Client: A lone arginine stands among the phenylalanine, isoleucine and leucine side chains on one helix of my target, a CRAL-TRIO domain-containing protein from Agaricales fungi.

The target sequence is: MTGQSHSDILTTFREQLLAEDLLHDGDSIGTDDETLLRFLRARKFDLEQSKKMFRDCQHWRKTVSGIGIDELYKRLDPFDYPEREVVSESWPMSFHKVIKETSSYSEILMHFVRRIRSAVASTVIDFYADTLQQKGRPINIEAFGGMDLDKLYKSCTPERHWESILVNAECLVREVLPAASRAAGRPIGTGLVIVDLKGFGLGAFWQIKSLVKSSFQVSQDYYPETMGQLAIINAPSTFTIIWNAIKPWLAKETVAKIDILGSDYKDVLLSLVDAENLPASLGGACTCSGLGGCHLSGAGPWQEGRAGWGPKSQAKQEMDAAEKTDGDSEHQGLVNNVERSALEVS

My starting minibinder is: MSKKEKKISKKLKKRIEKLAKEAINLAKEAEKIEKDPEAKKELKEIREATKELVERADELDIKDKRIAIFLLKKIIKELKEEIKEVKKKQ

Predicted starting complex, target first:
């Protein structure tokens, strides 16, 4: 039996989700084709397995942390929550801009690729597709060497830290990928992950292993097919031991998306990411000056027009309103009083 | 181009030349042990395309030179794996 096209399977999947009351207009899980395709891809376009995954995810979304992910997202702005600075210092994971479309590849490079593709089709196609599919992807930077749970938990409860991890995962599909898609003018369904292991070793791995495994499980079960490429940089000499322990946990398709880079990683990253969008510490030119630095800024198209709902945004809105009415009146009144006094004296 | 950019471009060109030489040598090695005529033809094409890329490397800007390095590293990885697989069958 020849299989249905992926487009036909997608249509059937949507119809079955609607018929089984698993998908509704305005659902925060996402109702667009790209969202549904993630679940289909995660189950190799098996309709029954994809439906089960979607059903389990909708249930999880309603029940996680006792209040559901929508309520949690309302209570914790991923770019503005009280603990964000300490979390970012001791659990440094950040969204940082997108891989911008540079000028088109030179004709020389395109000619080279076309020659290789025709000669060694399957292998070269995989390399070429990976390179071209990077454009528009949001960048997620995970600096494992900075991770310190003992330090973090002096200022942030483990429960609040876990909630921030959940909200960051939700932010990727709810805000980051849609904004990247709008900026690219086409669907962007995956991101580039840069994992920096500078300062990371077996002791640190042992400390964070359980939390990282739990975070991976959430991503795998409830946010499927969102990683397009993962680059590991600054791997320590002991990383082979860690990698051999982790690699058997990963699907072959996941391993194929992971590149472990050597001492020339800055040149490799600059082949993927424009210098203006890559942090200076990783070989680029971006410093996010005035925004708290690249690790804290949350810079990217997802910030355009974003009002936010966290305490700093609320305080700014209250201060702007007070400055416009009371602050401006007080400031204007002071200036006016000085001017009036000068005129009356004179 | 700035003096700093000229230095970077020269270093990247040397890197391309080194990687291309390695890729060409691996493709030649794979051609010698490969028995399938179509696979030999593909390996020859890799070698010839890589030679042309090196000959035109000066026409690439810095960004494109970095991309060329990335592609050459992927090709080298694949050629090494192919040689290993062909020898394993022997």

Consultant: That is the target's Arg115, near Phe112 and Ile116. The binder faces the site mainly with its second and third helices. Every structure and outcome here is computed rather than measured.

Client: Each trial replaces binder residues in the best design so far. Does aspartate 64 to alanine, with phenylalanine 70 to methionine, damage the interface?

Consultant: Yes, predicted binding suffers. These third-helix residues originally rest on the target's Leu109 and Leu272, respectively. The variant cannot be placed reliably, so the cause is unclear.

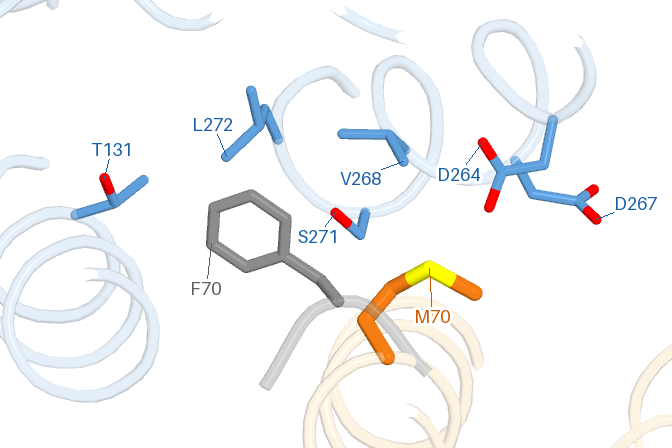
Phenylalanine 70 to methionine near target Val268 and Leu272, with old side chains gray, new ones orange and target residues blue. The close-ups each come from a single predicted structure, whose polar contacts are dashed; some don't hold up in repeat predictions, and the text doesn't count them.

Client: How would you classify glutamate 45 to tryptophan, isoleucine 46 to methionine and alanine 68 to phenylalanine?

Consultant: Predicted binding decreases. In the starting binder, Glu45 forms a salt bridge with target Arg115, Ile46 meets Ile116, and Ala68 grazes Leu109. Added bulk may crowd the interface, but the new arrangement is uncertain.

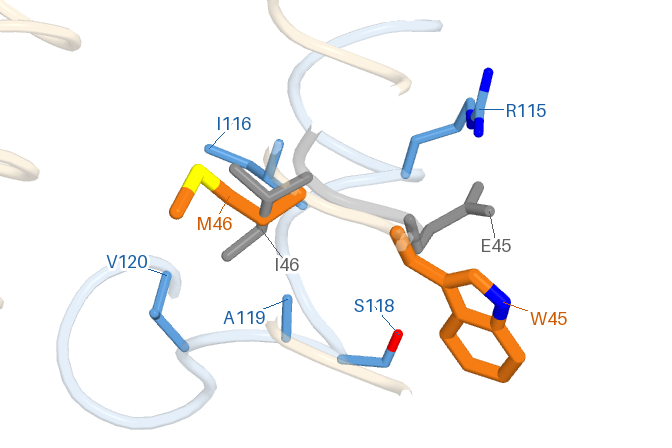
Isoleucine 46 to methionine and glutamate 45 to tryptophan, near target Arg115 and Ile116.

Client: Gain, loss or neutral for arginine 15 to phenylalanine with glutamate 45 to valine?

Consultant: Neutral, as predicted. Their salt bridges to target Asp264 and Arg115 disappear, though Val45 still touches Ala119. New hydrogen bonds from binder Asp64 to target Ser106 may compensate.

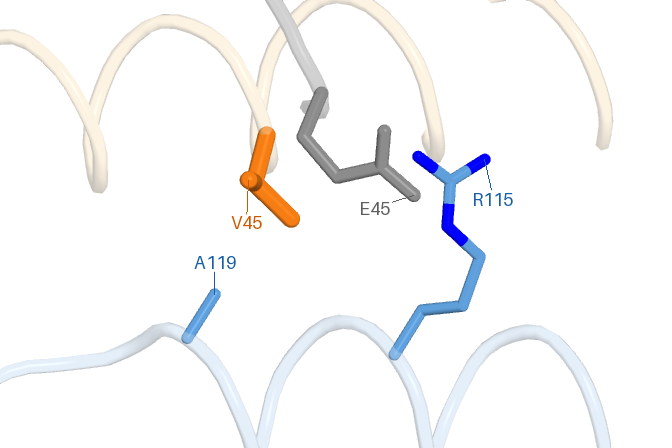
Glutamate 45 to valine, beside target Arg115 and Ala119.

Client: Is binding up, down or flat after isoleucine 75 to leucine?

Consultant: Flat, in the prediction. This third-helix side chain trades target Phe112 for Ile116, one hydrophobic partner for another.

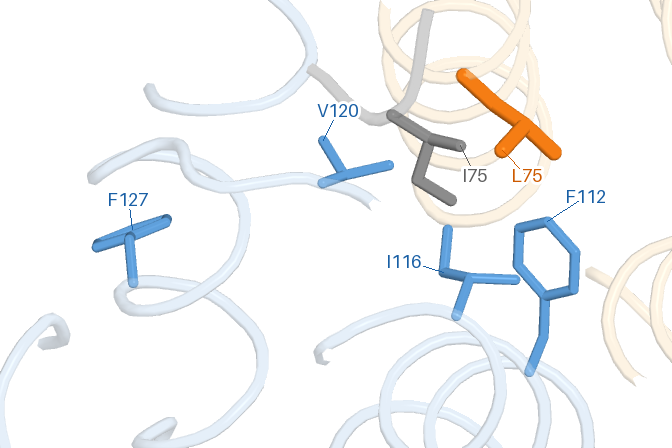
Isoleucine 75 to leucine, near target Phe112 and Ile116.

Client: Is there harm in glutamate 59 to tyrosine, leucine 60 to tyrosine and alanine 68 to phenylalanine?

Consultant: Yes, predicted binding suffers badly. Binder Glu59 and Leu60, where the second helix runs into a loop, originally lean on target Ile108. Three rings may overfill this region, though no dependable pose emerges. Both unsuccessful Phe68 variants include other replacements, so its share is unknown.

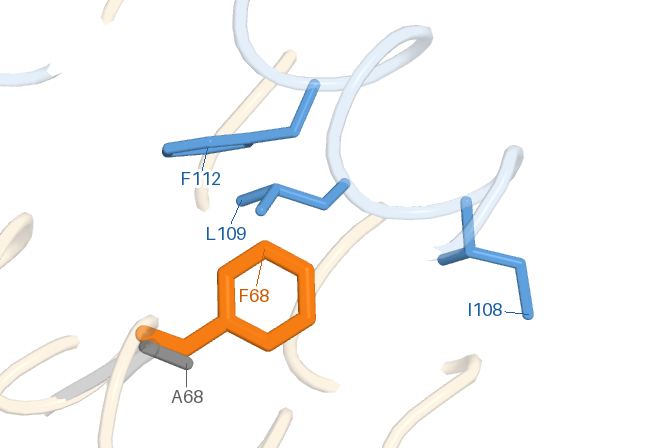
Alanine 68 to phenylalanine, near target Ile108, Leu109 and Phe112.

Client: What is the effect of isoleucine 46 to leucine, alanine 49 to glutamine and isoleucine 67 to tyrosine?

Consultant: Predicted binding is essentially unchanged. Leu46 keeps target Ile116, and Gln49 keeps Phe112, Arg115 and Ile116. Tyr67 loses Ser271 but retains Tyr105 and Leu109. The hydrophobic contacts survive, which may explain the tolerance.

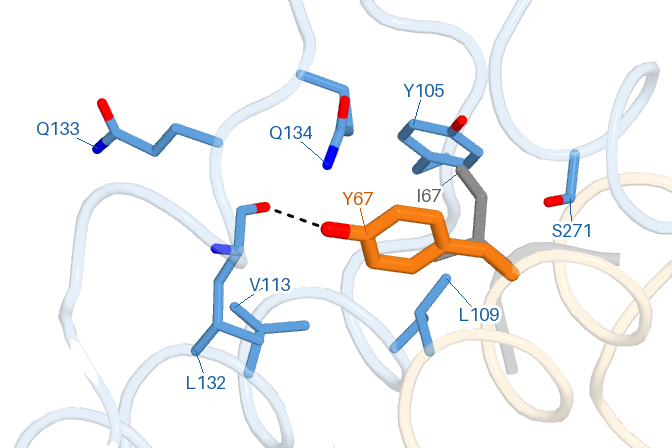
Isoleucine 67 to tyrosine, near target Tyr105, Leu109 and Ser271.

Client: How would you label glutamate 45 to asparagine?

Consultant: A neutral prediction. The salt bridge to target Arg115 becomes a hydrogen bond. Binder Glu48 and Glu52 also pair with that arginine, perhaps making one charge dispensable.

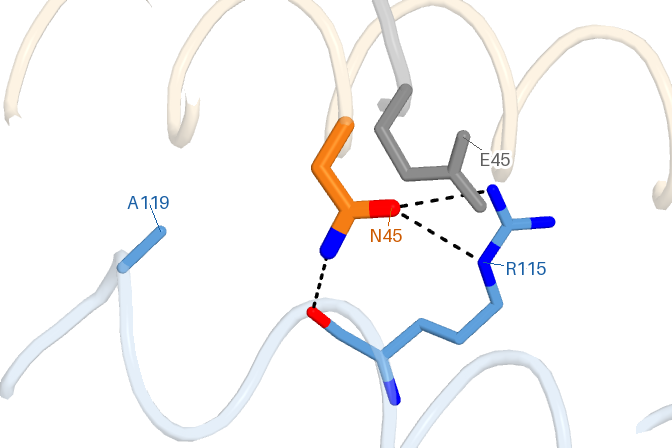
Glutamate 45 to asparagine, beside target Arg115 and Ala119.

Client: Which way does binding go after glutamate 78 to alanine?

Consultant: Sharply up, by prediction, making this the best design so far. Binder Glu78 presses against target Phe127, whereas alanine only brushes Thr123 and Val124. Removing a charge from this hydrophobic surface plausibly lets the third helix settle. Binder Leu12 and Lys73 also gain contacts with target Asp267 and Val268, respectively.

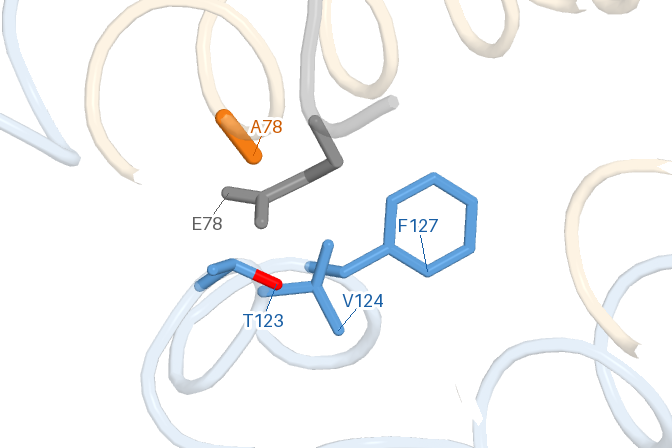
Glutamate 78 to alanine, near target Thr123, Val124 and Phe127.

Client: Does glutamate 45 to asparagine, with alanine 49 to glycine, hurt the interface?

Consultant: Yes, predicted binding suffers heavily. Asn45 gives up the salt bridge to target Arg115, and Gly49 scarcely reaches Phe112 or Arg115. Asparagine alone is tolerated in the starting design, so loosening both neighboring contacts may be the trouble.

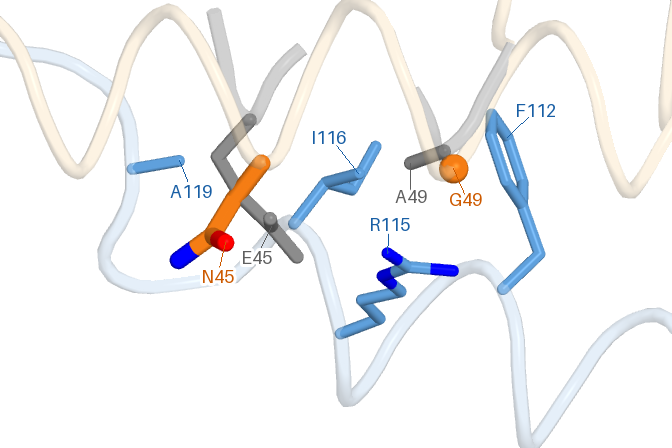
Alanine 49 to glycine and glutamate 45 to asparagine, near target Phe112 and Arg115.

Client: How do you classify leucine 12 to methionine, glutamate 42 to lysine and arginine 56 to glutamate?

Consultant: Predicted binding decreases greatly. Met12 leaves target Asp267, Lys42 keeps Ala119 but loses Val120 and Ala121, and Glu56 stays on Ile108. The binder shifts, breaking polar links to target His111, Leu270 and Asp264. No single replacement can be blamed.

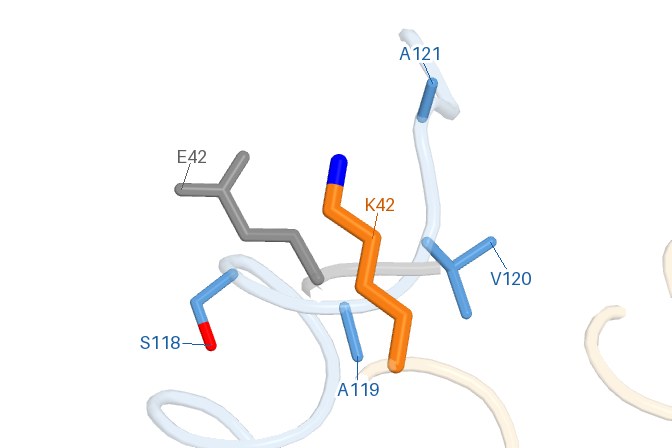
Glutamate 42 to lysine, beside target Ala119, Val120 and Ala121.

Client: Gain, loss or neutral for phenylalanine 70 to methionine with isoleucine 75 to leucine?

Consultant: A predicted gain, and both join Ala78 in the best design so far. As the binder shifts, position 70 leaves target Leu272, keeps Val268 and adds Phe127, Asp267 and Ser271. Position 75 moves from Phe112, Ile116 and Phe127 to Val124. Flexible methionine may suit this seating, but neither replacement helps in its earlier trial, so context seems to matter.

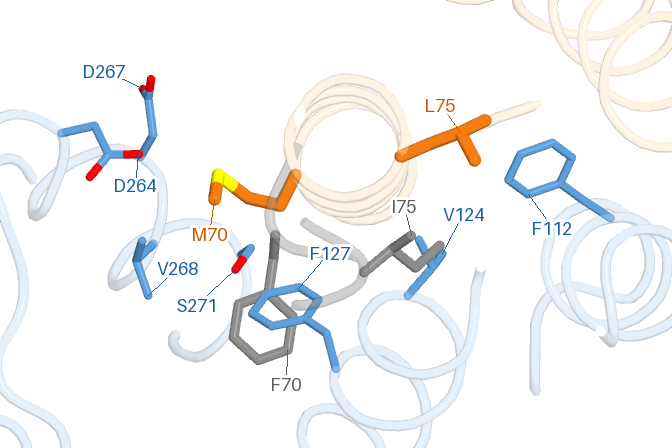
Phenylalanine 70 to methionine and isoleucine 75 to leucine, near target Val124, Phe127 and Val268.

Client: Up, down or flat after alanine 49 to glycine with glutamate 82 to histidine?

Consultant: Predicted flat, so neither is kept. Gly49 again loosens contact with target Phe112 and Arg115, while His82 touches Val120 as glutamate does. New contacts from binder Leu43 to Val120 and Leu71 to Phe127 may offset the loss.

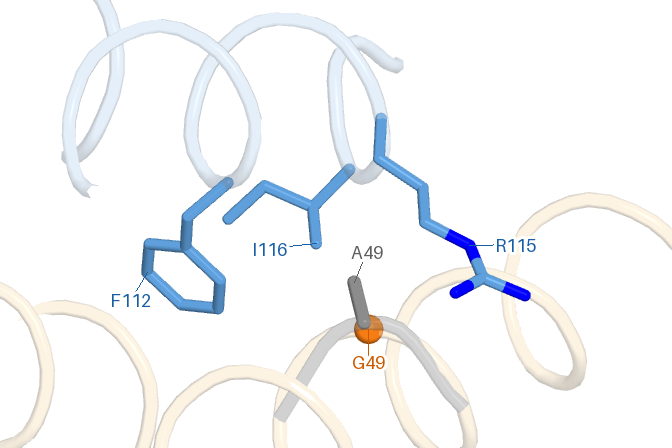
Alanine 49 to glycine, near target Phe112, Arg115 and Ile116.

Client: Is the interface damaged by leucine 72 to valine with leucine 79 to tyrosine?

Consultant: Yes, binding is expected to suffer. These leucines only skim target Phe112 and Val120, respectively, and neither replacement holds a contact. Such small differences explain little, though the leucines may support the binder's own fold.

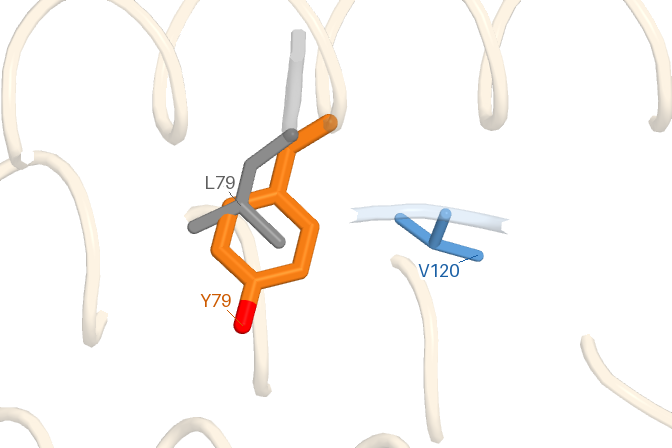
Leucine 79 to tyrosine, near target Val120.

Client: How would you classify arginine 66 to tyrosine, glutamate 81 to lysine and glutamate 82 to histidine?

Consultant: Predicted binding increases, and all three enter the best design so far. Tyr66 keeps target Leu270 and adds Ser271, perhaps because a ring offers a broader surface. Position 81 has no lasting target contact before or after, and His82 stays on Val120. The credit belongs to the set.

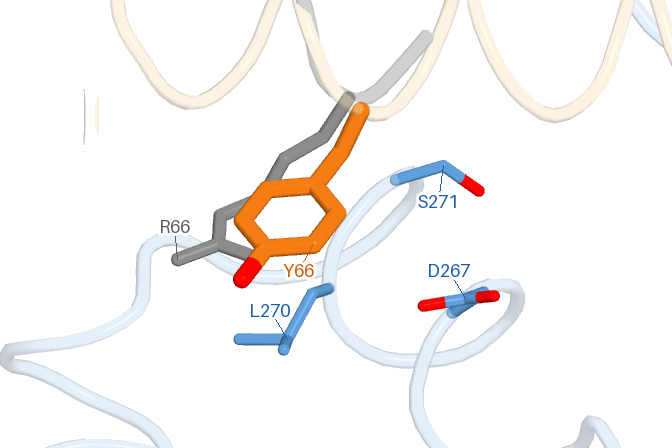
Arginine 66 to tyrosine, beside target Leu270 and Ser271.

Client: What label fits arginine 56 to methionine, lysine 63 to glutamate and alanine 78 to glutamate?

Consultant: A large predicted loss, so none is kept. Met56 still meets target Ile108. Position 63 loses its Asp274 salt bridge and its hydrogen bond to the Leu272 backbone, pairing with Lys135 instead. Glu78 hydrogen-bonds to Thr123 but restores the charge whose removal helps earlier. Either glutamate could contribute.

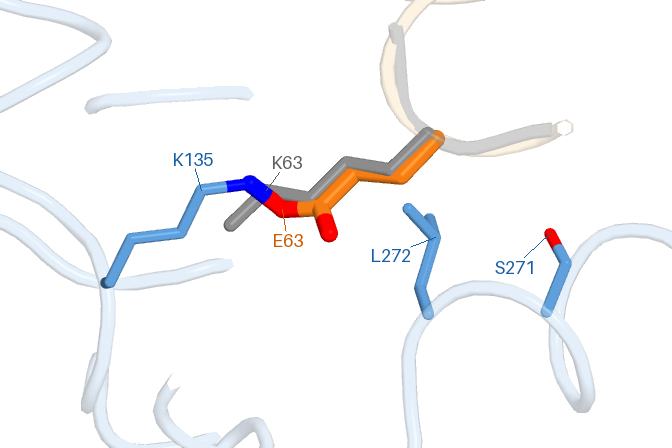
Lysine 63 to glutamate near target Lys135 and Leu272, with the old binder laid onto the new pose.

Client: Which design is best overall?

Consultant: The one carrying Tyr66, Met70, Leu75, Ala78, Lys81 and His82. It is predicted to bind far better than the start, with a confidently modelled interface.

Its sequence is: MSKKEKKISKKLKKRIEKLAKEAINLAKEAEKIEKDPEAKKELKEIREATKELVERADELDIKDKYIAIMLLKKLIKALKKHIKEVKKKQ

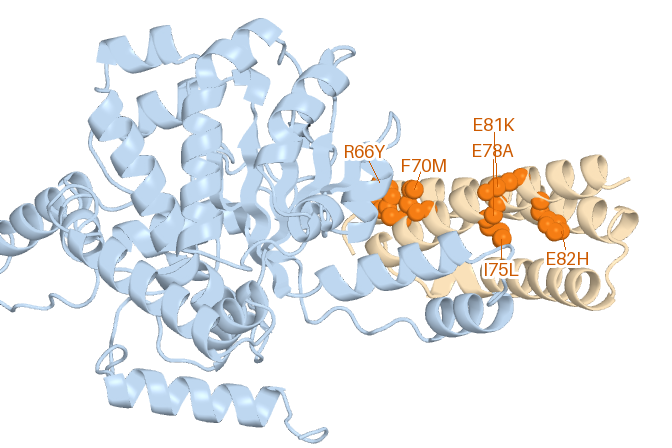
The final complex, with the target pale blue, the binder pale orange and side chains that differ from the start as orange spheres.

Client: So what does this target want from a binder?

Consultant: The predictions favor a hydrophobic center edged with complementary charges. Binder Ile46, Ala49, Leu53 and Leu60 cover target Ile108, Leu109, Phe112 and Ile116, while Ile67, Met70, Leu71 and Leu75 cover Val124, Phe127, Tyr128 and Val268. At the edges, binder Glu45, Glu48 and Glu52 surround Arg115, Lys63 and Lys73 meet target aspartates, and Tyr66 lies against Leu270 and Ser271.

The clearest predicted preference is a small, uncharged side chain at binder position 78. More tentatively, since the evidence comes from combined replacements, the predictions favor keeping Lys63 positive and retaining Leu72 and Leu79. They also argue against clustering aromatic rings at 59, 60 and 68, or weakening 45 and 49 together.